# Reading the interface between a nanobody and FliT

The target is the flagellar protein FliT from a Vulcanimicrobiota bacterium.

Target sequence: MLPSDSPARSAALAEIGALESSCAELEAALQEHDWERLDTAIGTARRITHALEKELEREDLDRDEAFDDFVRERLERIHAIRDRQIVRLSAYHEELGERLKTFVKFKAYARSIGANSIPPRRAGLDSQQ

Starting nanobody, numbered sequentially along the chain: DVQLVESGGGSVQAGGSLRLSCAASGKSISSYTMGWFRQAPGKEREGVAAGFSETGSTYYADSVKGRFTVSLDNAENTVYLQMNSLKPEDTALYYCAAALFETESPLKPKLYFYWGQGTQVTVSS

Predicted starting complex, target first:
């Protein structure tokens, strides 16, 4: 990152950094099977993605090829991490896995989990998935 | 990375129809928001239609609603734009594009990081 970059470039890059940090938070929560922490982290990642969208749309953001290449590479790494986390999360907690999947896309894949609207189902995850 | 190749452009008389195709390779289109954009000479690139294969959700610019339909075929890894009731003002270079993250503004070109080369559509009166 160049020290003389515009405030708009700095703001966009800060949101990308926040998304990278959210991947680490999701990873930690997934390793600990802390479903409440995981659910909170998914919500945070969604808010950061929305903020990044606003920064990328700004008229005063000068987006040359080098800037876009830098942003694209970082977003691809984030996307790849999320793909792997979605697979792992769906194996452990189907509802949260579906919610993580949906924030990568524009439309929520809304599914009611079974008859019981309850916190994570750890026992079911251990047996099949 | 995804590569996008458009086809199906051409010349047609007003009132006619064309079907554009966008073949994707490298990654599945189900991993991206897919959009169609166009740019007429002397004008800025504008969003036309966008779609999400997993949910079937679609979005359209007001100028094309009811005339254009976006569809996605995951099995063929291809995005289509069916353009009916074409008008001279639809004349433009049409681009397929992919976005990397969830967005609430799917017709904004600044949110797309992968672009095809474009296919020309010319509508004569």
């Amino acid at each position: 990152m160049l020290p003389s970059d515009s405030p708009a470039r700095s703001a966009a890059l800060a949101e990308i950094g926040a998304l990278e940090s959210s991947c680490a938070e999701l990873e930690a929560a997934l390793q600990e099977h802390d479903w409440e922490r995981l659910d909170t982290a998914i919500g945070t990642a969604r808010r950061i993605t929305h903020a990044l969208e606003k920064e990328l749309e700004r008229e005063d953001l000068d987006r040359d090829e080098a800037f876009d290449d830098f942003v694209r590479e970082r977003l691809e790494r984030i996307h790849a991490i999320r793909d792997r986390q979605i697979v792992r999360l769906s194996a452990y907690h189907e509802e949260l896995g579906e919610r993580l999947k949906t924030f990568v896309k524009f439309k929520a894949y809304a599914r009611s989990i079974g008859a019981n609207s309850i916190p994570p189902r750890r026992a079911g995850l251990d047996s099949q998935q | 990375d995804v590569q996008l190749v458009e086809s199906g452009g051409g010349s047609v008389q007003a009132g006619g129809s064309l079907r554009l195709s966008c073949a994707a390779s490298g990654k599945s289109i189900s991993s991206y928001t897919m959009g169609w954009f166009r740019q007429a000479p002397g004008k800025e690139r504008e969003g036309v239609a966008a779609g999400f294969s997993e949910t079937g959700s679609t979005y359209y610019a007001d100028s094309v609603k009811g005339r254009f339909t976006v569809s996605l075929d995951n099995a063929e890894n291809t995005v289509y734009l069916q353009m009916n009731s074409l008008k001279p003002e639809d004349t433009a270079l049409y681009y397929c594009a992919a976005a990397l993250f969830e967005t609430e503004s799917p017709l904004k070109p600044k949110l797309y990081f992968y672009w095809g080369q474009g296919t020309q559509v010319t509508v004569s009166s």

All structures and outcomes here come from computation, and none has been measured in an experiment.

## CDR3 and the flanking CDR1 and CDR2 loops

Q: The starting design is the first baseline. Its S57, in CDR2, has no steady target contact, while its L111, in CDR3, rests against target E53, L56 and E57. Would S57→Y with L111→A be a gain or a loss for binding?

A: A predicted loss, so the baseline stays. The mutant cannot be placed reliably on the target. Alanine may be too short to cover the surface that leucine covers, though the two substitutions cannot be judged separately.

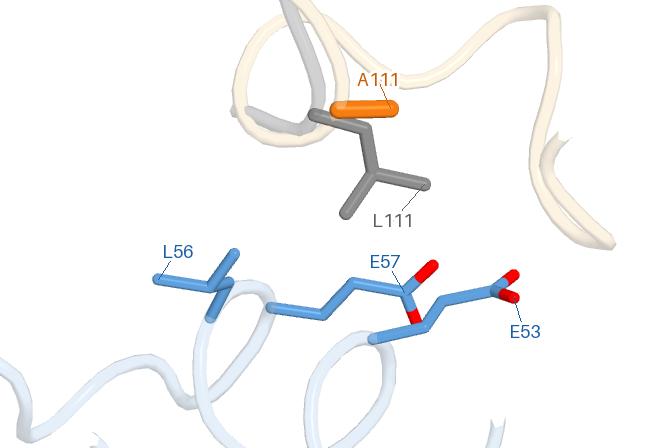
Binder L111→A near target E53, L56 and E57, with the mutant laid onto the earlier pose, the old side chain gray, the new one orange and target residues blue. Only one of the repeated predictions is pictured each time, with dashes for its possible hydrogen bonds; a bond that most other predictions lack is treated as absent in the text.

Q: Binder T55, in CDR2, only grazes target A108. Does the nanobody bind better with T55→D?

A: No, it is predicted to bind about the same, and the substitution is not kept. D55 has no steady partner, the pose shifts, and binder F101 loses contact with target E53. Position 55 seems too peripheral for an added charge to matter much.

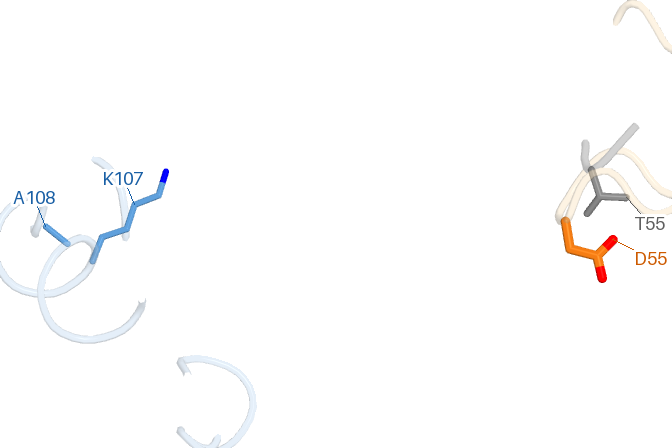
Binder T55→D beside target K107 and A108.

Q: Binder K27, in CDR1, forms a salt bridge with target E76. Does K27→R compromise binding?

A: No, predicted binding is intact, and the baseline is unchanged. Arginine bridges to target E76 and D83, and both touches and hydrogen-bonds to H79. The pose shifts, however, and binder L100 leaves target R72, which may offset the added contacts.

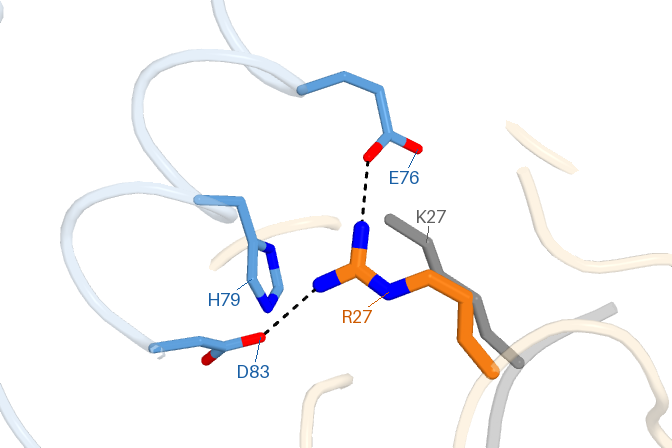
Binder K27→R with target E76, H79 and D83.

Q: Binder Y32, in CDR1, brushes target E76, and binder L111 lies against target E53, L56 and E57. Does the mutant with Y32→W and L111→T lose or gain affinity relative to the baseline?

A: It loses predicted affinity and is dropped. No dependable pose emerges. Threonine is shorter and more polar than leucine, so it may cover target L56 poorly, but the bulky tryptophan could also contribute.

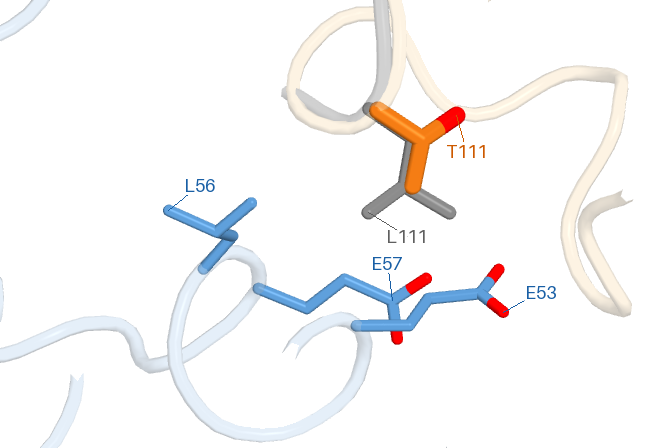
Binder L111→T with target E53, L56 and E57.

Q: Binder L100, in CDR3, sits against target R72, L75 and E76. Will the target be bound less tightly after L100→Y?

A: No, about equally tightly in the prediction, and leucine stays. In a shifted pose, tyrosine touches target L75, E76 and H79. Binder F101 parts from target E53, and binder E104 loses its hydrogen bonds to target H50 and E53. The larger ring appears to rearrange contacts without a net benefit.

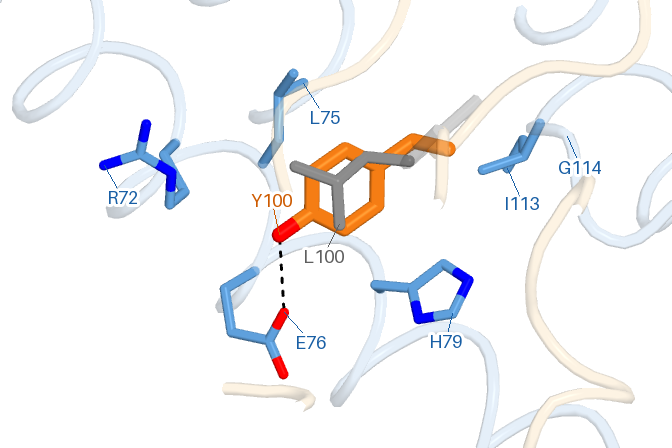
Binder L100→Y near target R72, L75, E76 and H79, with the old binder laid onto the new pose.

Q: In CDR1, binder S31 makes a backbone hydrogen bond to target H79, and binder Y32 lightly touches target E76. Would the nanobody bind better or worse after S31→T and Y32→N?

A: Neither, binding is expected to be similar, and the pair is not kept. The pose moves, leaving both new residues just skimming target H79. The original hydrogen bond therefore seems dispensable in this setting.

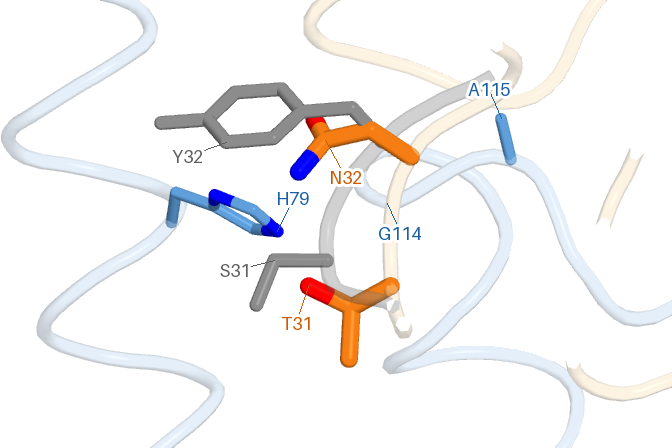
Binder S31→T and Y32→N near target H79, G114 and A115, with the old binder laid onto the new pose.

## CDR3 along the target helices

Q: Binder S105 has a backbone hydrogen bond with target E53 and also hydrogen-bonds to E57. Would S105→A be a gain or a loss for binding?

A: Neither one, as modelled, so serine stays. The pose shifts, and alanine makes only glancing contact with target E57. Hydrogen bonds to charged surface residues compete with water, which may explain why these are cheap to lose.

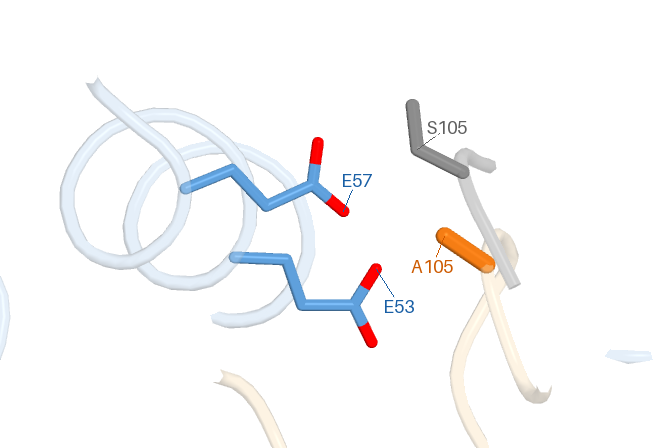
Binder S105→A with target E53 and E57.

Q: Binder E102 forms a salt bridge with target R46. Binder K110 leans on target E57, hydrogen-bonds to the backbone of R58 and makes a backbone hydrogen bond to R63. Does the nanobody bind better with E102→W and K110→W?

A: No, predicted binding is worse, and both are discarded. The mutant's position on the target is uncertain. Large, uncharged rings may suit these charged surroundings poorly, but neither substitution can be singled out.

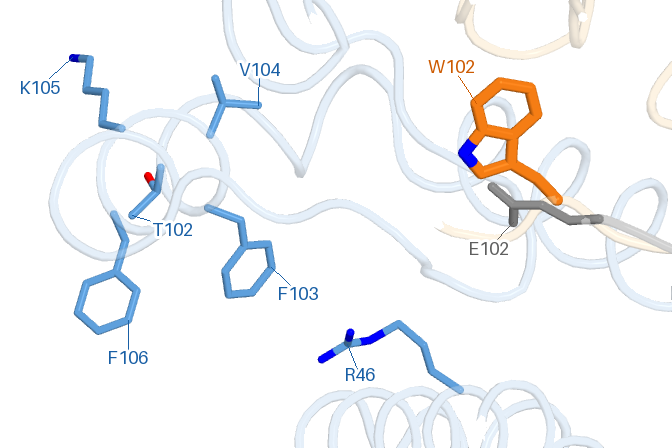
Binder E102→W with target R46 and the target stretch from T102 to F106.

Q: Binder E102 pairs with target R46, and binder L111 covers target E53, L56 and E57. Does combining E102→I with L111→Y compromise binding?

A: Yes, computed binding is compromised, and the baseline stands. There is no trustworthy pose from which to read contacts. Tyrosine may fit the leucine site badly, although this mutant also gives up the charge at 102.

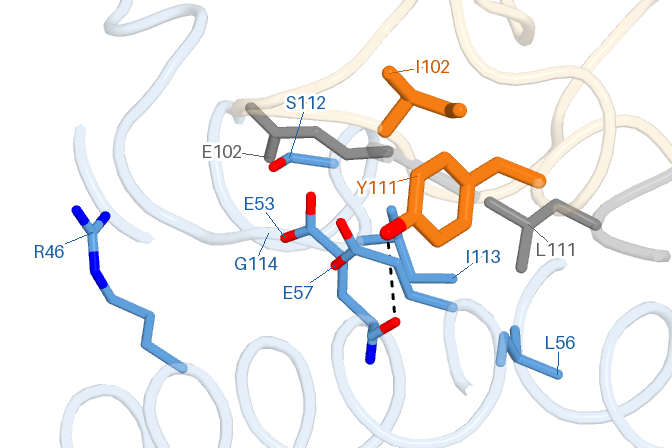
Binder E102→I and L111→Y with target R46, E53, L56 and E57.

Q: Binder S105 is hydrogen-bonded to target E53 and E57. Does the S105→T mutant lose or gain affinity relative to the baseline?

A: Neither gain nor loss is predicted, and serine again stays. Threonine keeps the bond to target E57, but the backbone bond to E53 disappears as the pose shifts. Together with the alanine result, this suggests that position 105 accepts various small side chains.

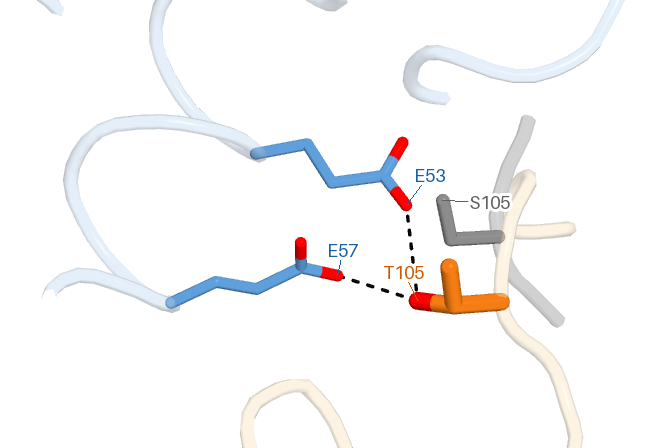
Binder S105→T with target E53 and E57.

Q: Binder T55 grazes target A108, while binder F113, in CDR3, nestles among target L56, D68, V71, R72 and L75. Will the target be bound less tightly after T55→S and F113→Y?

A: Yes, less tightly according to the prediction, so the pair is dropped. No reliable pose is found. Because position 55 tolerates aspartate, suspicion falls on the tyrosine hydroxyl, which could be costly to bury among leucines and valine. F113→Y is not tested alone, however.

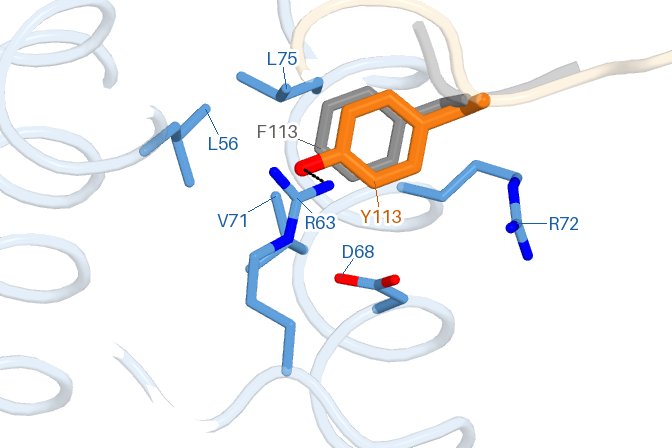
Binder F113→Y with target L56, R63, D68, V71, R72 and L75.

Q: Binder L100 contacts target R72, L75 and E76, and binder E102 bridges to target R46. Would the nanobody bind better or worse after L100→Y and E102→M?

A: Neither, modelled binding is similar, and the baseline holds. The pose shifts, with tyrosine against target L75, E76 and H79 and methionine just reaching E53. Binder E104 loses its hydrogen bonds to target H50 and E53. Since L100→Y alone is also neutral, the salt bridge at 102 appears unnecessary.

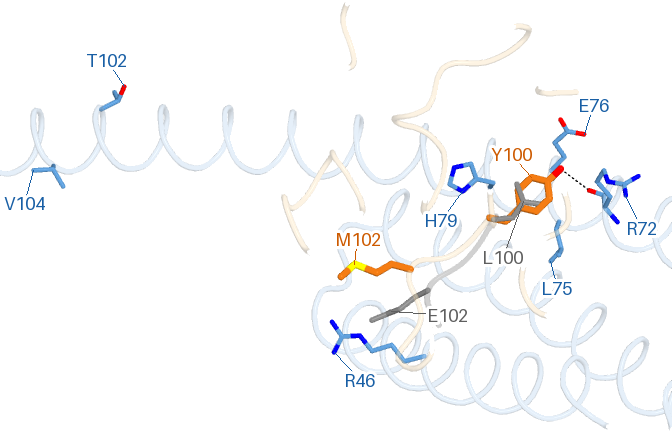
Binder L100→Y and E102→M with target R46, R72, L75, E76 and H79.

Q: Binder T103, in CDR3, both touches and hydrogen-bonds to target E53. Would T103→L be a gain or a loss for binding?

A: A predicted gain, and this mutant becomes the baseline. Leucine stays against target E53 without the hydrogen bond. Glutamate has a nonpolar stem below its charged tip, and leucine's shape may cover it well enough to outweigh the lost bond.

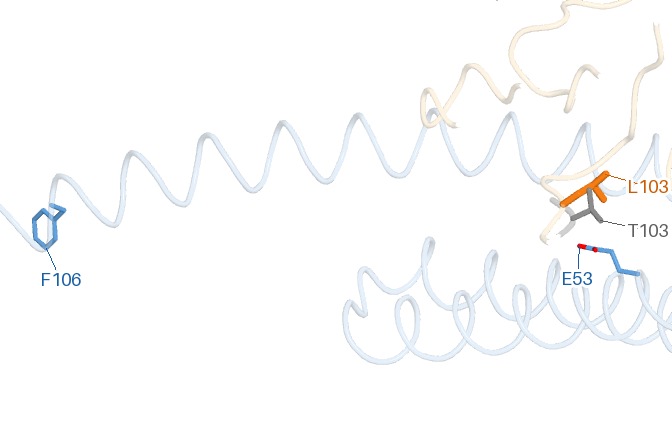
Binder T103→L with target E53 and F106.

## CDR1 and the aromatic contact at binder position 101

Q: In the baseline that now carries L103, binder Y32 hydrogen-bonds to target E76 and lies against H79. Does the nanobody bind better with Y32→L?

A: No, predicted binding is about the same, and tyrosine is retained. Leucine keeps only a faint contact with target H79. The contacts do not explain why so little changes.

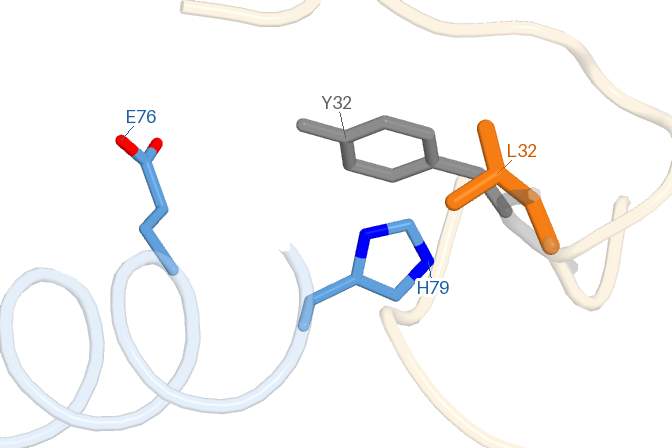
Binder Y32→L with target E76 and H79.

Q: Binder S28, in CDR1, has no stable target partner, and binder F101, in CDR3, rests on target T49, L52 and L75. Does S28→T with F101→W compromise binding?

A: It doesn't; it is predicted to strengthen it, and both substitutions join L103 in the baseline. T28 still lacks a steady contact. Tryptophan keeps phenylalanine's partners, extends to target E53 and L56, and hydrogen-bonds to E53, while binder K108 loses its packing and salt bridge with target E57. The larger ring and its NH donor are a plausible cause of the gain, but neither substitution is tested alone.

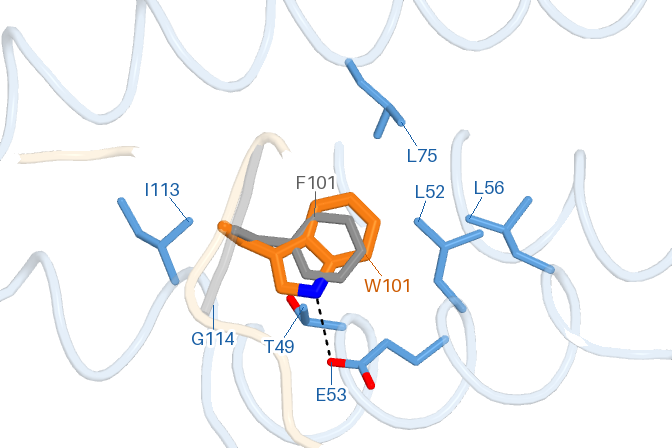
Binder F101→W near target T49, L52, E53, L56 and L75, with the old binder laid onto the new pose.

## Around target E53 and E76

Q: Binder L111 still sits against target E53, L56 and E57. Does the L111→F mutant lose or gain affinity relative to the baseline?

A: It loses a great deal of predicted affinity, and leucine stays. Phenylalanine touches the same residues in a shifted pose. Binder K108 even gains contact with target E57, and binder F113 with target R63 and D68, so the contacts alone do not explain the loss. The site probably needs leucine's particular size and shape, which would also fit the mutants carrying alanine, threonine or tyrosine here.

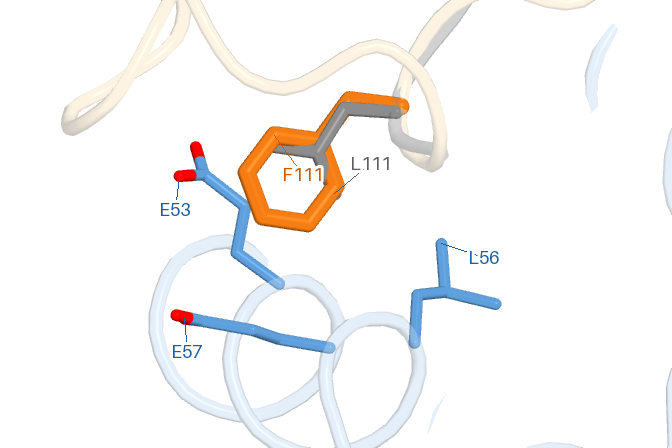
Binder L111→F with target E53, L56 and E57.

Q: Binder E54, in CDR2, makes no lasting target contact, and binder L103 lies against target E53. Will the target be bound less tightly after E54→N and L103→M?

A: Yes, less tightly as computed, and neither is kept. N54 has no steady partner, and methionine still touches target E53. Binder W101 leaves target L56, and binder S105 loses its backbone bond to target E53, although binder K108 and F113 gain contact with target E57 and D68, respectively. Flexible methionine may brace the loop less well than leucine, but the lost charge at 54 could also matter.

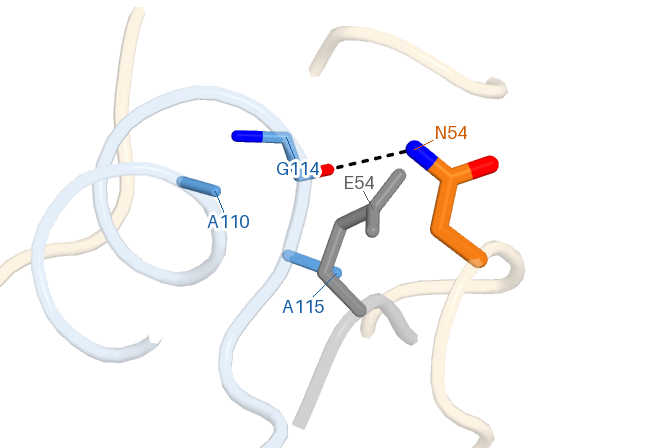
Binder E54→N with target A110, G114 and A115.

Q: Binder L100 now rests against target L75, E76 and H79. Would the nanobody bind better or worse after L100→H?

A: Better, by prediction, and the substitution is carried forward. Histidine keeps the same neighbors and adds a hydrogen bond to target E76. Binder F113 gains contact with target D68, while binder W101 and Y114 lose their packing against target L56 and E76, respectively. A compact polar ring seems able to fill the site and bond to the glutamate, a combination that neither leucine nor tyrosine shows.

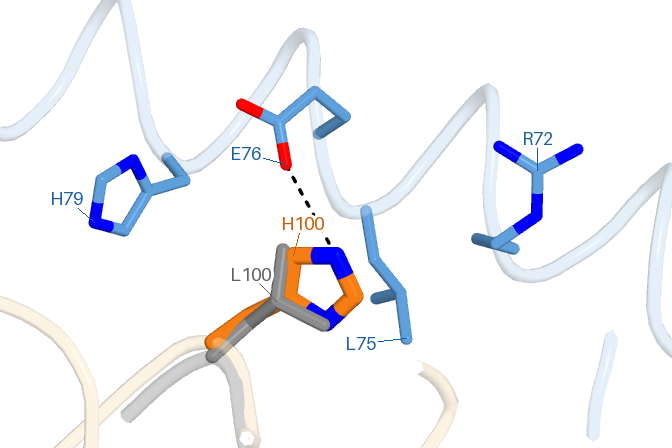
Binder L100→H with target R72, L75, E76 and H79.

## The whole interface

The best design overall carries S28→T, L100→H, F101→W and T103→L. It is predicted to bind far better than the starting nanobody, and its interface is modelled with confidence.

Final sequence: DVQLVESGGGSVQAGGSLRLSCAASGKTISSYTMGWFRQAPGKEREGVAAGFSETGSTYYADSVKGRFTVSLDNAENTVYLQMNSLKPEDTALYYCAAAHWELESPLKPKLYFYWGQGTQVTVSS

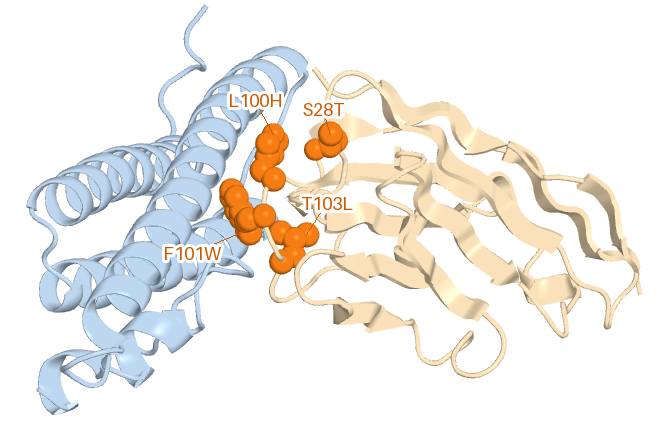
The final complex, with the target pale blue, the binder pale orange and side chains that differ from the start shown as orange spheres.

The predictions favor a binder whose CDR3 covers the helical target surface around E53, L56 and L75. Leucine is preferred at binder 103, against target E53, and at binder 111, against target E53, L56 and E57. Histidine suits binder 100, where it can hydrogen-bond to target E76. Tryptophan at binder 101 and phenylalanine at 113 supply broad aromatic contact, though the evidence for each comes from paired substitutions.

Around this core, the predictions are more forgiving. Binder positions 27, 31, 32, 55, 102 and 105 each accept at least one replacement with little effect, and extra salt bridging at 27 brings no predicted gain.

The clearest thing to avoid is phenylalanine at binder 111, and every other mutant that replaces this leucine also fares worse. With less certainty, the predictions argue against tyrosine at 113, methionine at 103, and tryptophans at 102 and 110 together. Overall, they favor closely fitting side chains in the CDR3 core over additional polar contacts at the rim.